# Mutating a nanobody against a Bacteroidota sorting domain protein

The target is a secretion system C-terminal sorting domain-containing protein from Bacteroidota, possibly just one domain of it. Its binding site combines strands and loops, offering both hydrophobic side chains and exposed backbone.

Target sequence: MLASLSSVYAQNQTNNSQGEKGTLPVMFDSVRANVKNDLVQIGWCNLTEREVKYYMIERSANGTDFTPIYQQPPSRNLDDKASYTYIDSRPATGPNFYRIKVAITNGRMITSRILRAEMDFSNTGFTLYPNPVTGDECIISLASEWKGKYTLEVVNSSGLRIQQVMLSNQGNGISQAISLPAGTRPGIYVVRIKGGEYTASQLLVKK

Starting nanobody (VHH): EVQLVESGGGLVQAGGSLRLSCVASGIDISPDAIAWYRQPPGNERDWVATIQFILINYADSVKGRFTVSRDNAKNTLYLQMNSLEPEDTATYYCWDQRKGIWGQGTLVTVSS

Here is the predicted structure of the unmutated complex.
Amino acid sequence: MLASLSSVYAQNQTNNSQGEKGTLPVMFDSVRANVKNDLVQIGWCNLTEREVKYYMIERSANGTDFTPIYQQPPSRNLDDKASYTYIDSRPATGPNFYRIKVAITNGRMITSRILRAEMDFSNTGFTLYPNPVTGDECIISLASEWKGKYTLEVVNSSGLRIQQVMLSNQGNGISQAISLPAGTRPGIYVVRIKGGEYTASQLLVKK
Amino acid sequence: EVQLVESGGGLVQAGGSLRLSCVASGIDISPDAIAWYRQPPGNERDWVATIQFILINYADSVKGRFTVSRDNAKNTLYLQMNSLEPEDTATYYCWDQRKGIWGQGTLVTVSS
Repeated sequence: MLASLSSVYAQNQTNNSQGEKGTLPVMFDSVRANVKNDLVQIGWCNLTEREVKYYMIERSANGTDFTPIYQQPPSRNLDDKASYTYIDSRPATGPNFYRIKVAITNGRMITSRILRAEMDFSNTGFTLYPNPVTGDECIISLASEWKGKYTLEVVNSSGLRIQQVMLSNQGNGISQAISLPAGTRPGIYVVRIKGGEYTASQLLVKK
Repeated sequence: EVQLVESGGGLVQAGGSLRLSCVASGIDISPDAIAWYRQPPGNERDWVATIQFILINYADSVKGRFTVSRDNAKNTLYLQMNSLEPEDTATYYCWDQRKGIWGQGTLVTVSS
């Protein structure tokens, strides 16, 4: 599918009499929104990056009314490839629409195609990401209906608690990183959560 | 009260190293993208780096010399600055974009 890159390229390749040929300040190579464990990972790659003031990630629940959620400064502005990733840690249930707006120093705006990510929390209001985890951190997400205070425990295969985290959800959900203790061995762990009106557990695979 | 407080600035010789800290109080910064910015004397604030979870983005001018890390248990962000040059002289700030909160800054002076 060439629609997003070709459309952006064709519409943003304007008449620049100052000698810019065949390239725009930003030419998107790819834009992506991927659902991973109740989070949306948003990424974009540019073929060019020059005169960029900032990138703005915007989100919409309906595809038409967008709100900014994150601003990313350019890393280099050297008119070469650049890549970026951001995680939306609080997506809404159901459809989430994203776009990347690029503010150019001359006041121009370049807008990516609209990305869609469908959020389905149907199995549980409690998720872990990444799972398997290869580093020392994973993200815990609680759905909005899990209002209240909770204790989360990580338990190894021998039943020993290796980590404990207190969570407080004021009714709009949480997304919170936890750190496993240094030296946590590869294996299968049980993550338990209890408090408020809910109790749940999930397996966490540490590689 | 909700605030970000930077520390660890000071005077250092060119080629030296410093480690800055940004301590959050009254808020949990662990899910947020937190940025380091710097403001050289008489200039605008320049972006240095951003960390969100395990994702780190650096400005090209500091890649390979500066490293960002985080200690969630201490609600603290760090900036390890190595191979410092006089051009790194600035007041360094941390910023939680989602919450709209800047720290008050810590001054780094790199002398020849």

All structures and outcomes here are computed predictions, untested by experiment. Residues are numbered sequentially along each chain, not by an antibody scheme.

In the starting model, the nanobody's CDR2 loop gathered around target Ile87, while CDR3 reached target Tyr70, Gln71, Ser89 and Arg90. The framework lay against the target loop from Pro73 to Arg76. Each round tested a mutation on the reference, meaning the best design so far.

## Round 1: Ser30Gly

Ser30Gly in CDR1 was predicted to diminish binding sharply. The serine had only grazed target Ala177, yet the variant could not be placed with confidence. So faint a contact hardly explains the loss, though glycine may have made the loop too flexible.

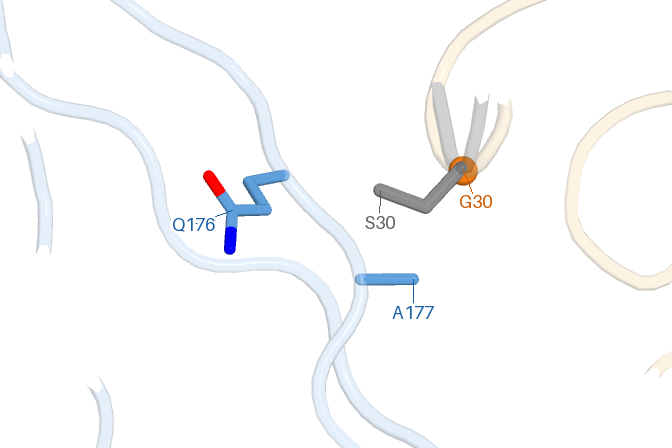
Ser30Gly near target Gln176 and Ala177, with the old side chain in gray, the new residue in orange and target residues in blue. Here and below, any dashes link polar atoms that lie close in one sampled model; the description keeps to bonds found in a majority of the models.

## Round 2: Phe53Ser

With Phe53Ser in CDR2, the modelled interaction got much weaker. The phenyl ring had rested against target Ile87 and Ile139, and no reliable pose emerged without it. A small, polar serine probably could not cover these hydrophobic side chains.

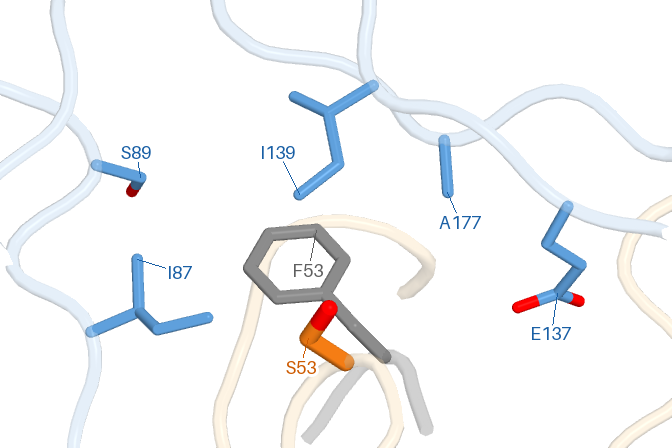
Phe53Ser with target Ile87, Ser89 and Ile139.

## Round 3: Phe53Glu

The Phe53Glu variant was also predicted to bind far more weakly, and its placement was uncertain. Glutamate reaches further than serine, but burying its charge against the same isoleucines would likely be costly.

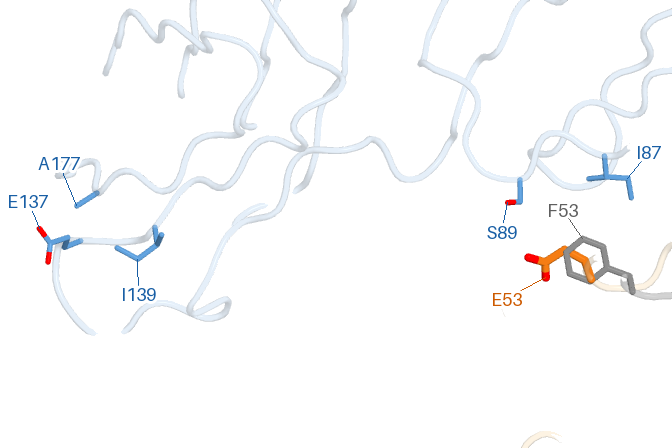
Phe53Glu with target Ile87, Glu137 and Ile139.

## Round 4: Asp28Thr

Asp28Thr in CDR1 weakened the modelled interaction. The aspartate had no consistent partner on the target, and the variant lacked a dependable pose, so the contacts do not explain this result.

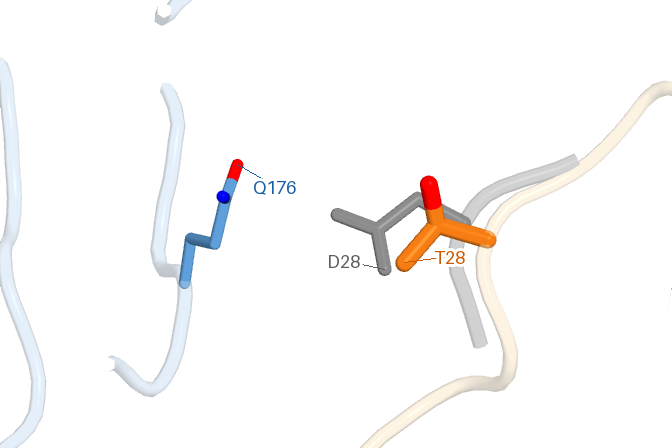
Asp28Thr near target Gln176.

## Round 5: Ile34Met

Predicted binding fell steeply with Ile34Met, also in CDR1. The isoleucine made no lasting target contact, yet methionine left the complex poorly defined. This position usually points into the nanobody's core, so the new shape may have disturbed support for the loops.

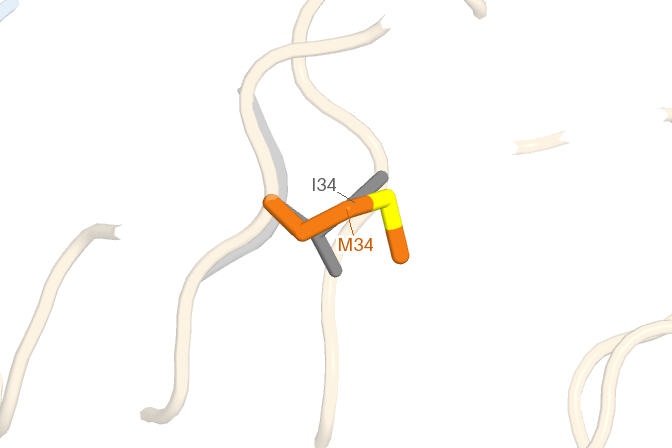
Ile34Met, with no target residue close enough to draw.

## Round 6: Gln52Asp

Gln52Asp in CDR2 was predicted to diminish binding greatly. Glutamine had lain against target Tyr86 and Ile87 and hydrogen-bonded to the Ile87 backbone. Aspartate gave no trustworthy pose, perhaps because it is shorter, charged and lacks the amide's hydrogen bond donor.

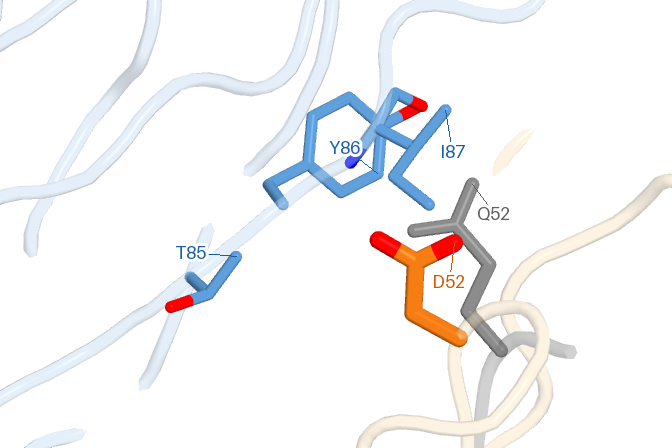
Gln52Asp beside target Thr85, Tyr86 and Ile87.

## Round 7: Phe53Trp

The Phe53Trp variant was predicted to bind more weakly, though the drop was smaller than with serine or glutamate. Its pose was also uncertain. An aromatic ring may partly suit target Ile87 and Ile139, with phenylalanine the better size. The starting design remained the reference.

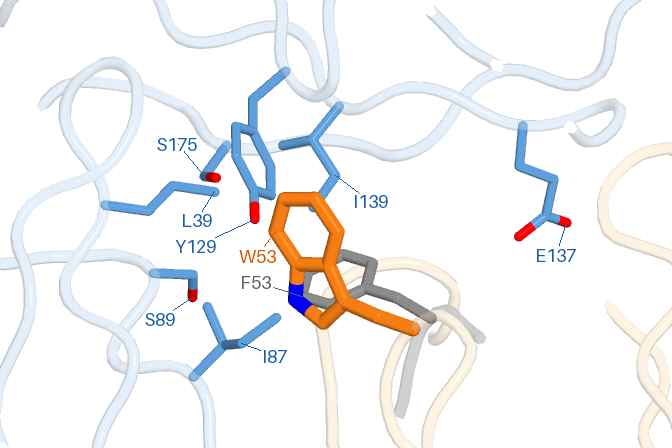
Phe53Trp among target Leu39, Ile87, Tyr129 and Ile139.

## Round 8: Gln97Gly

Gln97Gly in CDR3 was predicted to boost binding and was carried forward. Glutamine had pressed against target Tyr70 and Gln71 while hydrogen-bonding to the Gln71 backbone. Glycine bonded to that backbone through its own, suggesting that losing the side chain let the main chains pair closely.

The pose shifted too. Binder Tyr37 gained a hydrogen bond to target Gln72 and contact with Pro73, and binder Phe53 reached target Ser89. In exchange, binder Trp47 left target Pro73, binder Leu55 left target Thr85, and binder Asp60 lost its backbone bond to target Ser75.

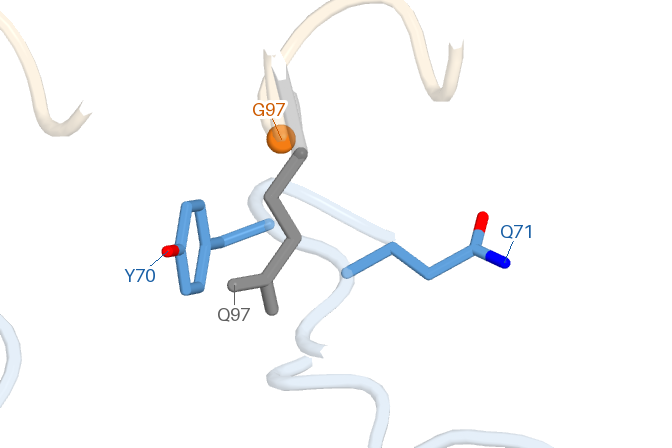
Gln97Gly beside target Tyr70 and Gln71.

## Round 9: Trp95Val

The modelled interaction became far weaker with Trp95Val in CDR3. In the new reference, tryptophan hydrogen-bonded to the backbone of target Gln71 and nestled against Gln71 and Pro73. Valine gave no convincing pose, plausibly because it offers neither a broad ring nor a side-chain donor.

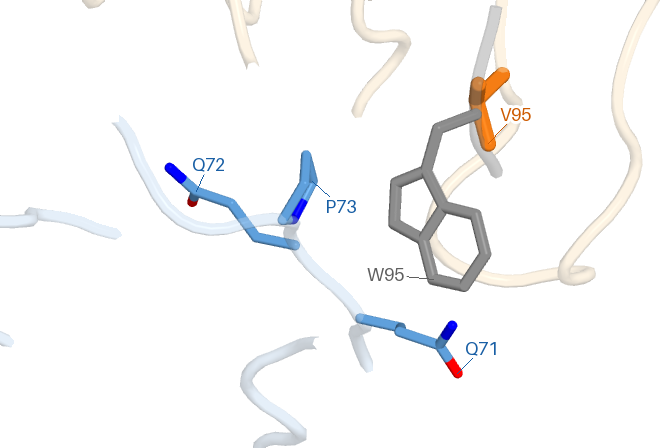
Trp95Val with target Gln71, Gln72 and Pro73.

## Round 10: Gln52Lys

Gln52Lys brought a large loss in predicted binding, and the nanobody could not be reliably positioned. Lysine can donate hydrogen bonds, but its longer, charged side chain probably could not reproduce glutamine's fit along target Tyr86 and Ile87.

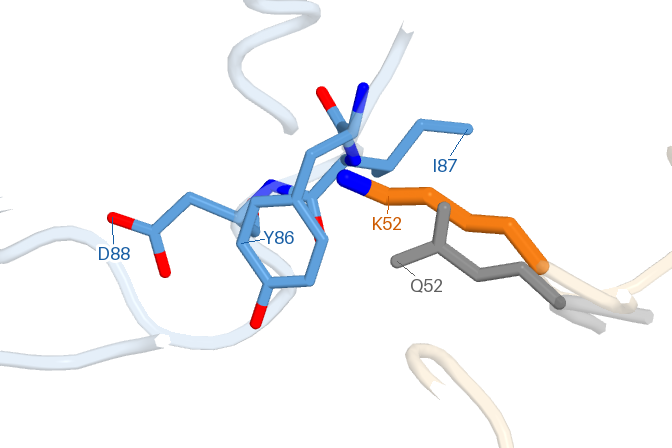
Gln52Lys beside target Tyr86, Ile87 and Asp88.

## Round 11: Pro31Ile

With Pro31Ile in CDR1, the nanobody was predicted to bind more tightly, and this variant became the reference. Proline had made no regular target contact, whereas isoleucine leaned on target Gln176 in a shifted pose. The added contact may have helped, as may freeing the backbone from proline's ring.

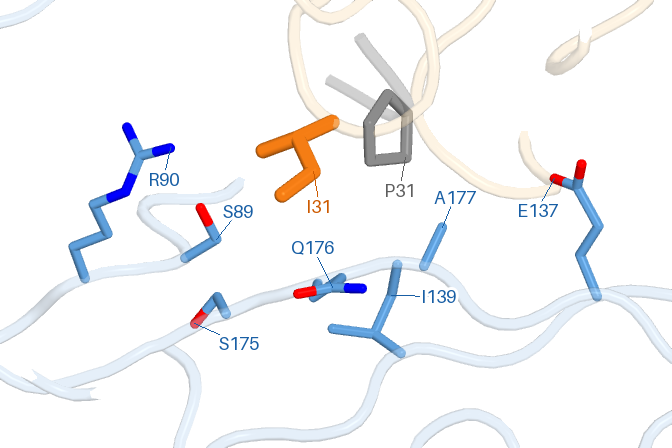
Pro31Ile with target Ser89, Arg90, Ile139 and Gln176.

## Round 12: Gly97Trp

Gly97Trp made the modelled interaction much weaker. Glycine had paired backbone to backbone with target Gln71, while tryptophan yielded no credible placement. Together with the glutamine comparison, this suggests that bulk here obstructs a close approach.

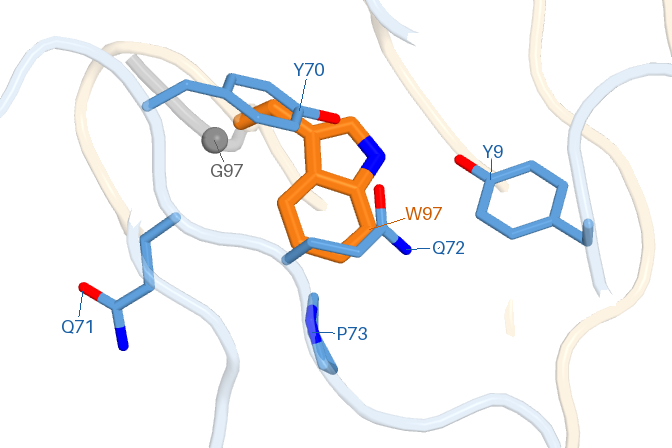
Gly97Trp with target Tyr70, Gln71, Gln72 and Pro73.

## Round 13: Asn57Gln

Asn57Gln in CDR2 strengthened the modelled interaction and joined the reference. Asparagine had no stable target contact, and glutamine, one methylene longer, just brushed target Thr85. The pose moved, and binder Tyr37 lost its hydrogen bond to target Gln72. Extra reach may have mattered, but these contacts do not clearly account for the gain.

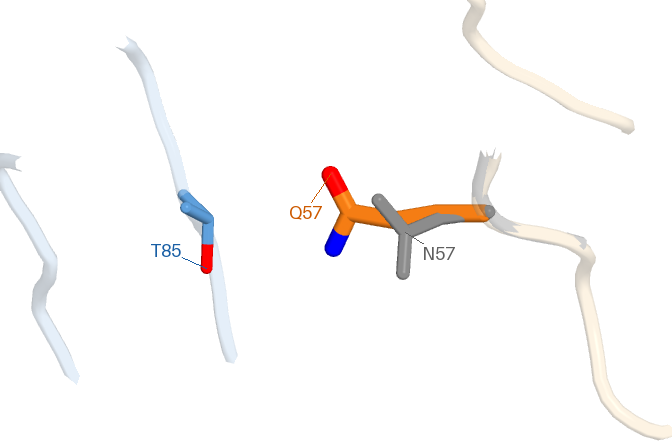
Asn57Gln near target Thr85.

## Round 14: Trp95Leu

The Trp95Leu variant was predicted to bind far more weakly. Tryptophan had covered target Gln71, Gln72 and Pro73 while bonding to the Gln71 backbone, and leucine left the pose in doubt. As with valine, hydrophobicity alone seemed insufficient.

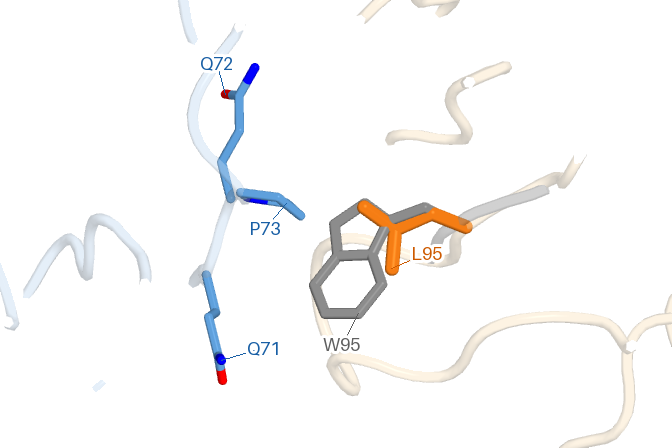
Trp95Leu with target Gln71, Gln72 and Pro73.

## Round 15: Ser30Gln

Ser30Gln left predicted binding essentially unchanged and was not kept. Neither residue held a persistent target contact, although binder Tyr37 regained its bond to target Gln72. Tolerance of glutamine fits the idea that glycine's problem was flexibility, though the reference had since changed.

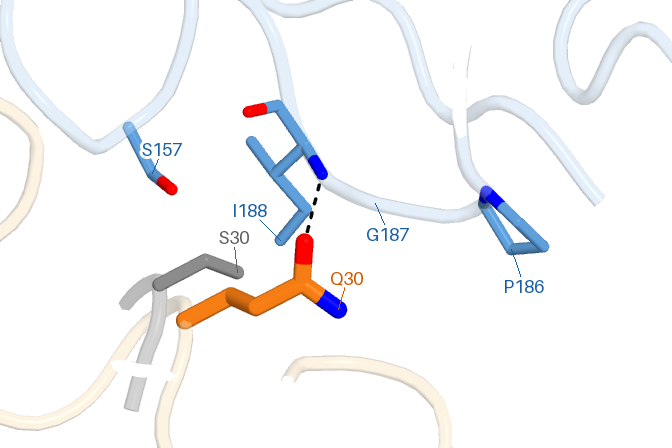
Ser30Gln with target Ser157, Pro186, Gly187 and Ile188.

## Round 16: Gln52Pro

Gln52Pro was predicted to diminish binding severely, leaving no well-defined pose. It removed the side chain that fitted against target Tyr86 and Ile87 and bonded to the Ile87 backbone. Proline may also have distorted CDR2.

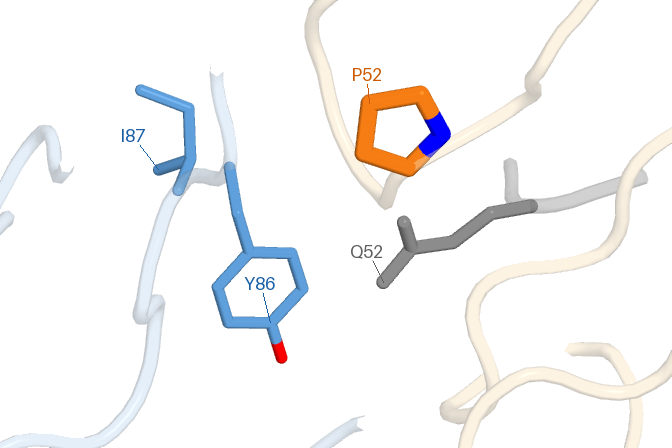
Gln52Pro beside target Tyr86 and Ile87.

## Round 17: Trp95Tyr

With Trp95Tyr, the modelled interaction got much weaker. Tyrosine retained the hydrogen bond to the target Gln71 backbone and the packing against Gln71 and Pro73, but no longer touched Gln72. The pose shifted, and binder Tyr37 recovered its bond to target Gln72. These modest changes only partly explain the drop, but tryptophan's larger ring system may fit better.

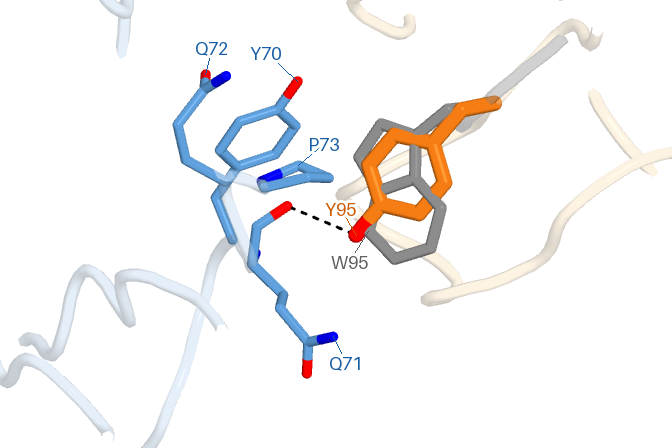
Trp95Tyr with target Tyr70, Gln71, Gln72 and Pro73.

## Pro31Ile/Asn57Gln/Gln97Gly

The best design of the series carried Pro31Ile/Asn57Gln/Gln97Gly. It was predicted to bind far more tightly than the start, with moderate confidence in its modelled interface.

Final sequence: EVQLVESGGGLVQAGGSLRLSCVASGIDISIDAIAWYRQPPGNERDWVATIQFILIQYADSVKGRFTVSRDNAKNTLYLQMNSLEPEDTATYYCWDGRKGIWGQGTLVTVSS

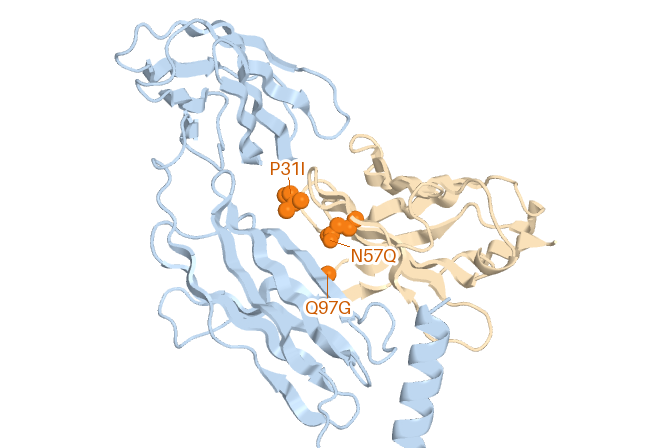
The whole complex, with the target in pale blue, the binder in pale orange and Pro31Ile/Asn57Gln/Gln97Gly as orange spheres.

## What this target wants from a binder

The predictions favor hydrogen bonds to the target's strand backbone, surrounded by close packing. At target Gln71 to Pro73, that means tryptophan at binder position 95 and glycine at 97. At target Tyr86 and Ile87, it means glutamine's neutral amide at binder position 52, with phenylalanine at 53 covering target Ile87 and Ser89.

Several untested positions supported the final model. Binder Ala33 met target Tyr70 and Tyr86, and binder Leu55 met target Thr85 and Ile87. From the framework, Tyr37 and Trp102 lay against target Pro73, while Trp47 made a backbone bond with target Ser75. Binder Arg98 stayed near target Arg90, a possible source of repulsion.

Isoleucine at binder position 31 and glutamine at 57 are also favored, although neither was among the final model's main contacts. The predictions argue against charge or proline at 52, polar or oversized residues at 53, smaller side chains at 95 and bulk at 97. They also disfavor Asp28Thr, Ser30Gly and Ile34Met, so CDR1 residues with little or no target contact should not be assumed free to change.